User: The target is an RNase H family protein from Clostridium scindens.

Target sequence: MYEIHIFTSVDSANTRKSKKTYQYRLTWKKEVREGTGEIEGTLHEATLQALVEAMRRINQSCKIHIHSGDRYVLNMIDSQLDRWAGNGFRTAKGEPVQSKGLWEELWRLAKGQLIITEKGE

Starting nanobody: QVKLEESGGGLVQAGRSLRLSCAASEHTLSTFIMGWFRQAPGKERESVAVIRAFDGSISYADSVKGRFTISRDNAKKTLYLQMNSLKPEDTAVYYCAASDTIFDDFNSWGQGTQVTVSS

In silico complex, binder last:
């Protein structure tokens, strides 16, 4: 019933581990909530951290539109997240997926939510 | 905004138990999240326990896990905090808080109830 949007950004497209500043914005009708943080990590880890922090702020079952320039993260949400939850967050080779802890937390937060990734951004 | 009224505070000996209650006013029809916070003298207010209305999920501060239990009675519009194995470090003013948005920021607060734990 409630429909919201999450927007994430990271201050660098650099994929190597380094200091990243990430931001997120949540919108529901006229309501806006924002957050920012720093992480020593990859681009994808910074994007995941922003999403996790945004998702923690939602108190209701919602249809959630995720907007991010990080297409890898959006693709993994669409194609892999449920599969990883079913196999203990492991790759086909049996190794833990990169950033397993963040993916586990995102999966936990996504329960009861309808997630729509917005890849045209 | 909802009106919140805490009760059940007092002076108790360390190791004993106390139950706090938070009565919500008729303005609570849109409450999405409720919780207990505390503030000790000279310290910042900190989260103790939070419960989300839509799925009943609960989180606790590490310092109270295993000792405190948050619960609610929706029919009575009451939130509870059962505090077991109390320590002098638990001494604080305890506040009930709620949110009437779908987001997690608490926008309604009670006046607080004093809990003092003597050794």
């Amino acid at each position: 019933m409630y429909e919201i949007h999450i927007f994430t950004s990271v201050d660098s497209a650099n994929t190597r581990k380094s200091k990243k500043t990430y931001q997120y914005r949540l919108t529901w009708k006229k309501e806006v909530r924002e957050g920012t943080g720093e992480i020593e990590g990859t681009l994808h880890e910074a994007t995941l951290q922003a999403l996790v922090e945004a998702m923690r702020r939602i108190n209701q079952s919602c249809k959630i539109h995720i907007h991010s320039g990080d297409r890898y993260v959006l693709n993994m949400i669409d194609s892999q997240l449920d599969r990883w939850a079913g196999n203990g967050f492991r790759t086909a080779k049996g190794e833990p997926v990169q950033s397993k802890g963040l993916w586990e937390e995102l999966w936990r937060l996504a329960k009861g939510q309808l997630i729509i990734t917005e890849k045209g951004e | 905004q909802v009106k919140l009224e805490e009760s059940g505070g007092g002076l108790v000996q360390a190791g004993r138990s106390l139950r706090l209650s938070c009565a919500a006013s008729e303005h609570t029809l849109s409450t999405f999240i409720m919780g207990w916070f505390r503030q000790a003298p000279g310290k910042e207010r900190e989260s103790v326990a939070v419960i989300r209305a839509f799925d009943g999920s609960i989180s606790y501060a590490d310092s109270v896990k295993g000792r405190f239990t948050i619960s609610r009675d929706n029919a009575k519009k009451t939130l509870y905090l059962q505090m077991n194995s109390l320590k002098p470090e638990d001494t604080a003013v305890y506040y009930c808080a709620a949110s009437d948005t779908i987001f997690d920021d608490f926008n309604s607060w009670g006046q607080g109830t004093q809990v003092t734990v003597s050794s």

All structures and binding effects here are computed, not measured.

What does F54→H/I102→N do in the binder?

Reply: It is predicted to destabilize the complex. Originally, binder F54 rests on target N59, Q60 and S61, while I102 in CDR3 meets target Y2, W28 and Q60. The more polar replacements may suit these surfaces less, but the candidate cannot be placed reliably. The starting design remains the incumbent.

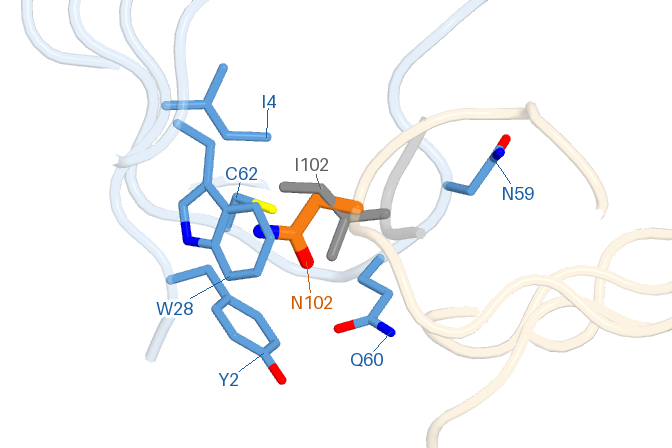
Binder I102→N, with the old side chain gray and the new one orange, is shown near target Y2, W28 and Q60 in blue. The close-ups each come from a single predicted structure, whose polar contacts are dashed; the text goes by what most predictions agree on, which may be fewer bonds.

User: What about I33→L/I102→T/F103→Y?

Reply: Predicted binding is weaker, so the incumbent stays. Its I33 touches target N59, and its F103 lies against target L26, W28 and R33. The new contacts are uncertain, though hydroxyls at binder 102 and 103 could be costly to bury.

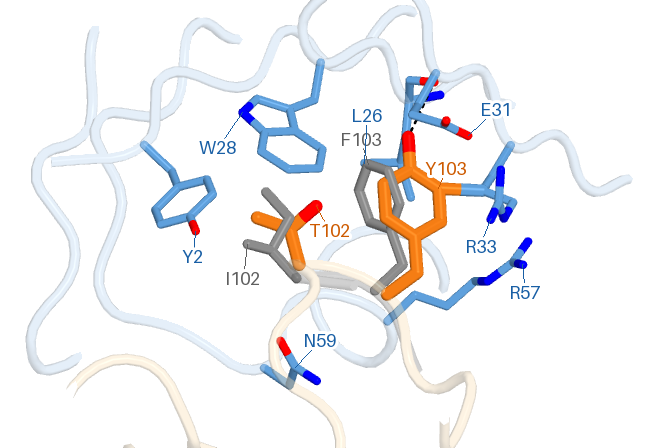
Binder I102→T/F103→Y appears with target Y2, L26, W28 and R33.

User: And I102→V/D104→N?

Reply: This is a large predicted gain, and the candidate becomes the incumbent. Binder V102 keeps isoleucine's contacts, including backbone pairing with target N59, adds hydrogen bonding to that residue, and reaches target I4 and C62. Binder N104 gives up the salt bridge to target R57 but keeps the backbone pairing there, hydrogen-bonds to the target R56 backbone and touches N59. Binder T101 also settles against target W28. A smaller side chain and a neutral amide may let the loop sit closer, though neither edit is isolated.

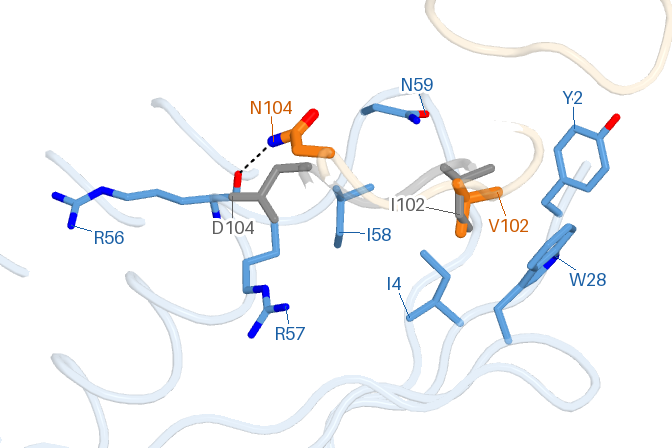
Binder I102→V/D104→N is drawn with target I4, R56, R57 and N59.

User: How does S99→V/T101→D/F103→W fare?

Reply: Predicted affinity is much lower, and the edits are dropped. Binder S99 only grazes target N59, but binder T101 and F103 both lean on target W28 and E31. Aspartate might repel that glutamate and tryptophan might crowd the site, although there is no dependable structure to check.

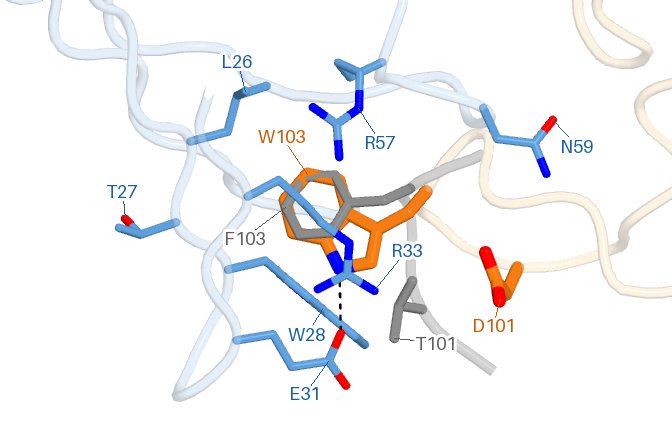
Binder T101→D/F103→W is shown beside target W28, E31 and R33.

User: What happens with F32→W/F54→T/V102→W?

Reply: The candidate is predicted to bind far more weakly and is set aside. In the incumbent, F32 in CDR1 covers target Y2, W28 and Q60, and F54 in CDR2 meets target N59 and Q60. The new arrangement is unresolved, but tryptophan plausibly overfills the space around binder V102.

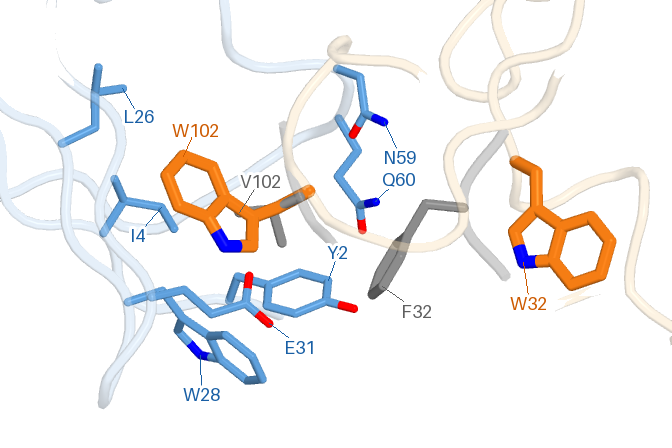
Target Y2, I4, W28 and Q60 accompany binder F32→W/V102→W.

User: And F32→G/D105→Y?

Reply: A large predicted loss leaves the incumbent in place. Glycine removes the binder ring that meets target Y2 and W28, and tyrosine removes the charge that pairs with target R33. Either could matter, and no trustworthy binding geometry emerges.

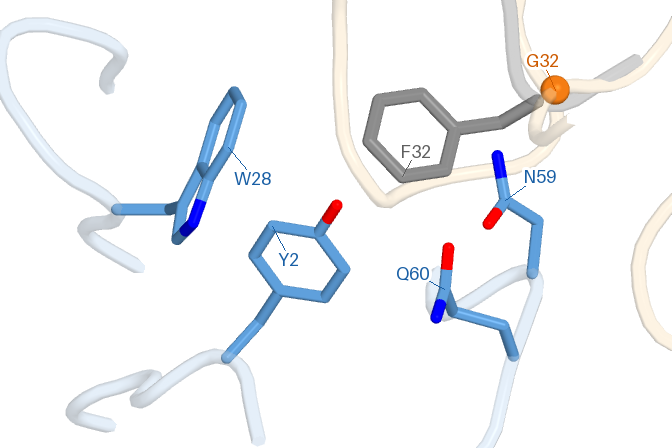
Binder F32→G, overlaid on the earlier design's pose, is shown with target Y2, W28 and Q60.

User: What does F32→L/F54→P do?

Reply: It is predicted to destabilize the complex and is not kept. Binder L32 makes no lasting contact where phenylalanine did, P54 only brushes target Q60, and binder T101 loses its backbone hydrogen bond to target N59. Thinner packing may explain the loss, but the edits cannot be separated.

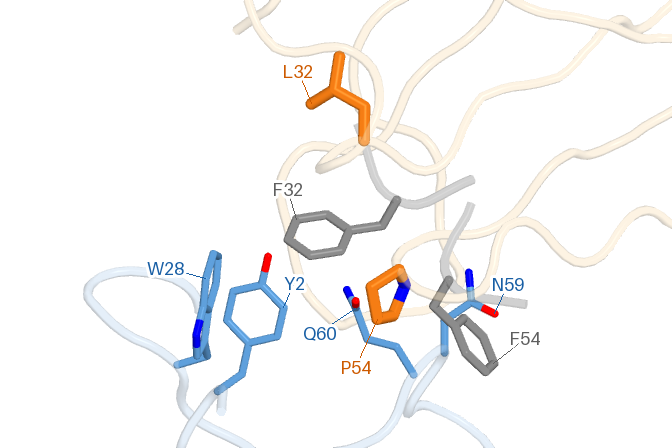
Binder F32→L/F54→P appears with target Y2, W28, N59 and Q60.

User: How about F54→S/N107→D?

Reply: Predicted binding is essentially unchanged, so the incumbent stays. Binder S54 still touches target Q60 and trades packing against target N59 for a hydrogen bond to its backbone. Binder 107 goes from no stable contact to skimming target R33. This suggests that the ring at binder 54 is dispensable.

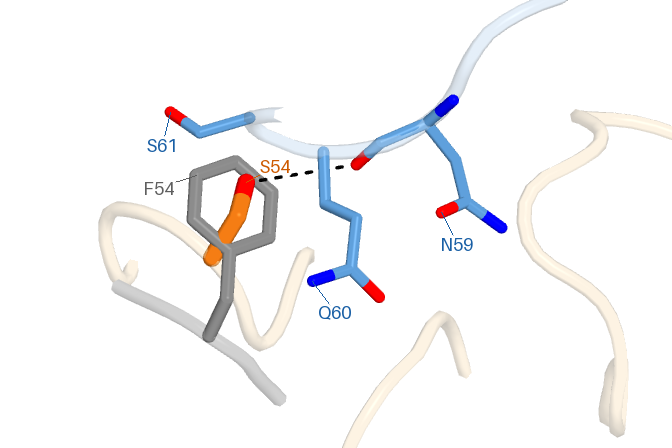
Binder F54→S is drawn beside target N59, Q60 and S61.

User: And F103→Y/N104→V/D105→W?

Reply: Predicted binding is much weaker, and the incumbent holds. The edits add a hydroxyl to the binder ring facing target L26 and W28, remove the amide beside target R56, and eliminate the salt bridge to target R33. These may all disturb CDR3's fit, but the candidate's own contacts are uncertain.

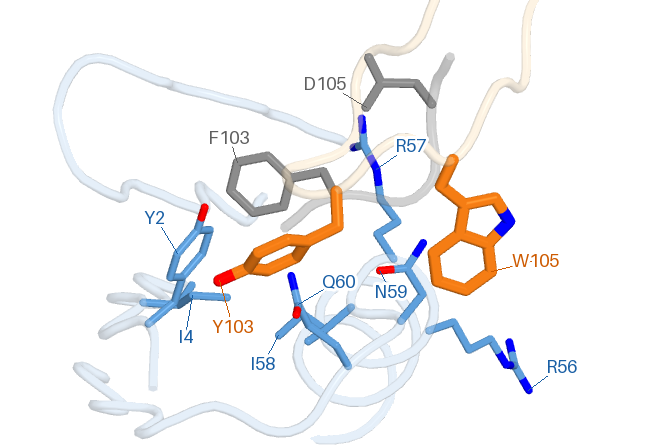
Binder F103→Y/D105→W is shown with target R56, R57, I58 and N59.

User: What comes of F54→N/T101→P?

Reply: The result is a large predicted loss, so neither edit is kept. Binder N54 loses hold of target N59 and Q60. Binder P101 retains target W28 but exchanges E31 for Y2, and its backbone hydrogen bond moves from target N59 to Q60. Binder V102 loses target I4 and C62, and binder F103 loses target E31. Proline may reshape the loop at a cost that a new salt bridge from binder D100 to target R33 cannot repay.

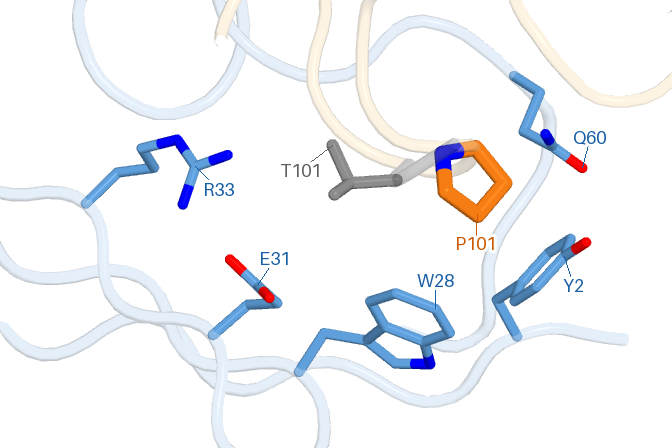
Binder T101→P appears among target Y2, W28, E31 and Q60.

User: What about R52→H/F103→I?

Reply: This candidate is predicted to bind much more weakly and is discarded. Binder R52 hardly reaches target N59, whereas binder F103 spans target L26, W28, E31 and R33. Losing that broad ring is the likelier cause, though no reliable structure supports the inference.

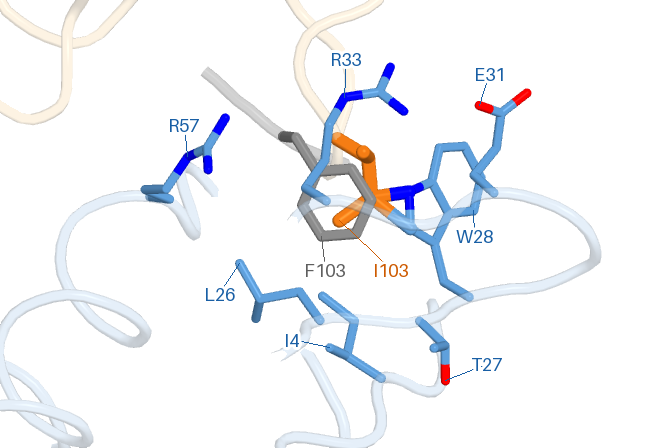
Binder F103→I is drawn with target L26, W28, E31 and R33.

User: And T28→I/I33→L/M34→V?

Reply: Together they are predicted to stabilize the complex, giving a new incumbent. Binder L33 rests against target N59 just as isoleucine does, while binder 28 and 34 have no persistent target contact before or after. The contacts do not explain the gain from these CDR1 edits.

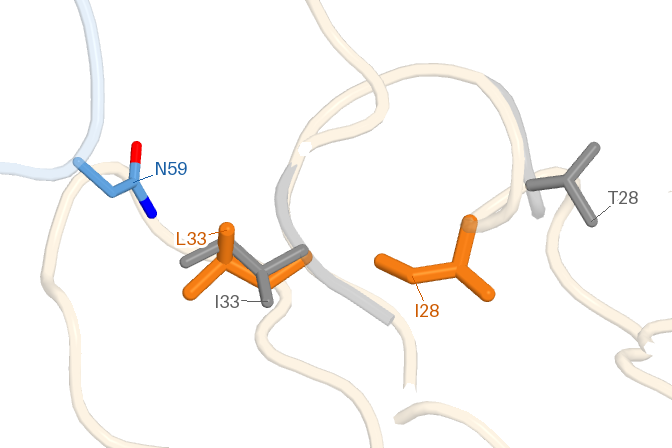
Binder T28→I/I33→L is shown with target N59.

User: How does F54→S/D100→S fare?

Reply: Predicted affinity is higher, and both edits join the incumbent. Binder S54 keeps target Q60 but gives up packing against N59, and binder S100, like the aspartate, only grazes target W28. No new contact accounts for the gain. Since F54→S is part of an earlier neutral candidate, removing the charge at binder 100 may help, but the backgrounds differ.

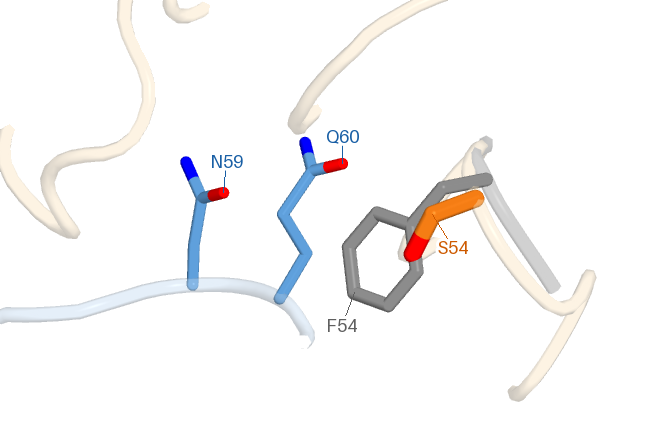
Binder F54→S appears beside target N59 and Q60.

User: What does L33→I/N104→D do?

Reply: Restoring these starting residues is predicted to destabilize the complex greatly, so the incumbent stays. Binder 33 touches target N59 either way. Binder D104 keeps its backbone pairing with target R57 but loses the hydrogen bond to R56 and the packing against N59, while binder V102 loses some hydrogen bonding to target N59. This points toward binder 104, where asparagine's side chain can donate a hydrogen bond to a backbone carbonyl and aspartate's cannot, although the edit is not isolated.

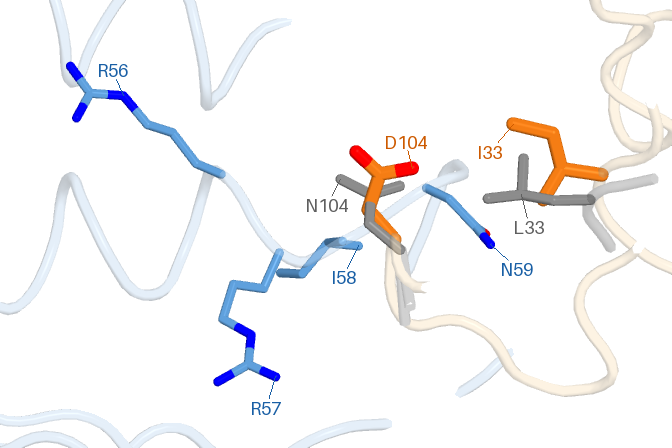
Binder L33→I/N104→D is drawn with target R56, R57 and N59.

User: And F103→L/N107→I?

Reply: Predicted affinity is far lower, and the edits are dropped. Binder N107 has only a glancing contact with target R33, which puts more suspicion on binder 103. Leucine may cover target L26 and W28 less well than a flat ring, but the candidate's placement is unresolved.

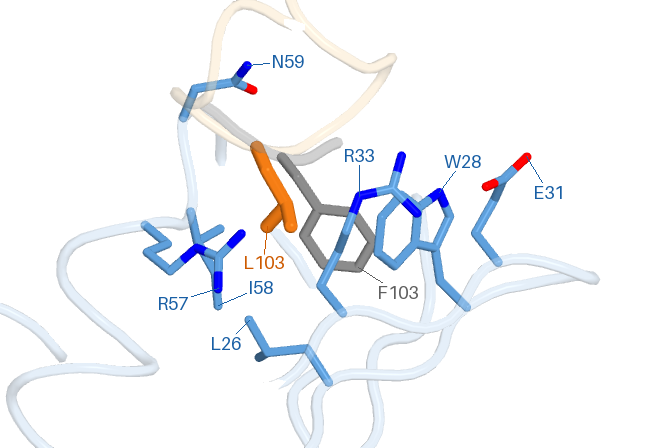
Binder F103→L is shown near target L26, W28, E31 and R33.

User: What about T31→V/F32→D/F103→L?

Reply: It is a large predicted loss, leaving the incumbent unchanged. Binder T31 merely skims target Y2 and Q60, while binder F32 and F103 both press on target W28. Removing these rings and introducing a charge probably undermines that packing, though the new contacts cannot be assigned.

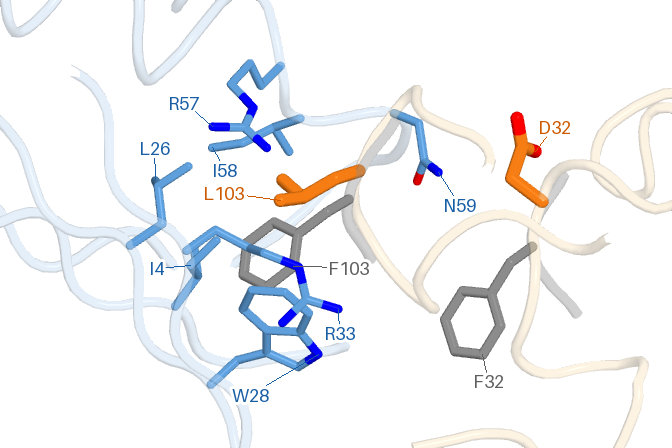
Binder F32→D/F103→L appears with target L26, W28 and R33.

User: Which design is best overall, and what does this target want from a binder?

Reply: The best carries T28→I/I33→L/M34→V/F54→S/D100→S/I102→V/D104→N. It is predicted to bind far more tightly than the start, with moderate confidence in its modelled interface.

Final sequence: QVKLEESGGGLVQAGRSLRLSCAASEHILSTFLVGWFRQAPGKERESVAVIRASDGSISYADSVKGRFTISRDNAKKTLYLQMNSLKPEDTAVYYCAASSTVFNDFNSWGQGTQVTVSS

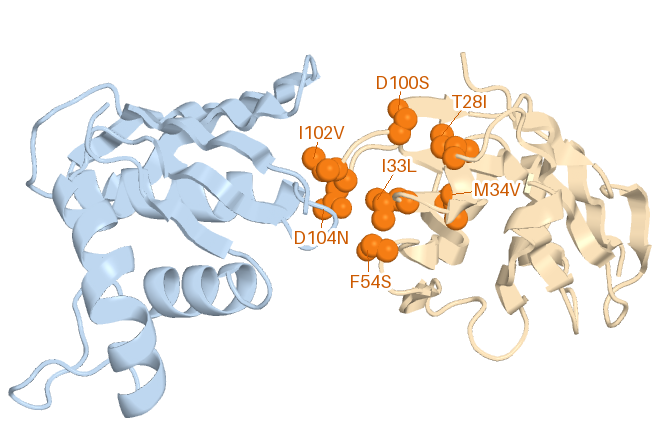
The whole final complex shows the target in pale blue and the binder in pale orange, with side chains that differ from the start as orange spheres.

The predictions favor an interface carried by binder CDR3 residues 101 to 105, whose backbone hydrogen-bonds to target R57 and N59. Along that loop, they favor threonine at 101 against target W28 and E31, a compact hydrophobic valine at 102 reaching target I4 and C62, and phenylalanine at 103 across target L26, W28 and R33. A neutral amide at 104 suits the target R56 backbone, and aspartate at 105 pairs with target R33. Outside CDR3, binder F32 supplies a ring against target Y2 and W28, binder L33 meets target N59, and a small serine suffices at binder 54.

Because the edits come in groups, individual preferences remain inferences. On the binder, the predictions argue against replacing F32, F103 or D105, placing proline or aspartate at 101, making 102 polar or bulky, and giving up the amide at 104.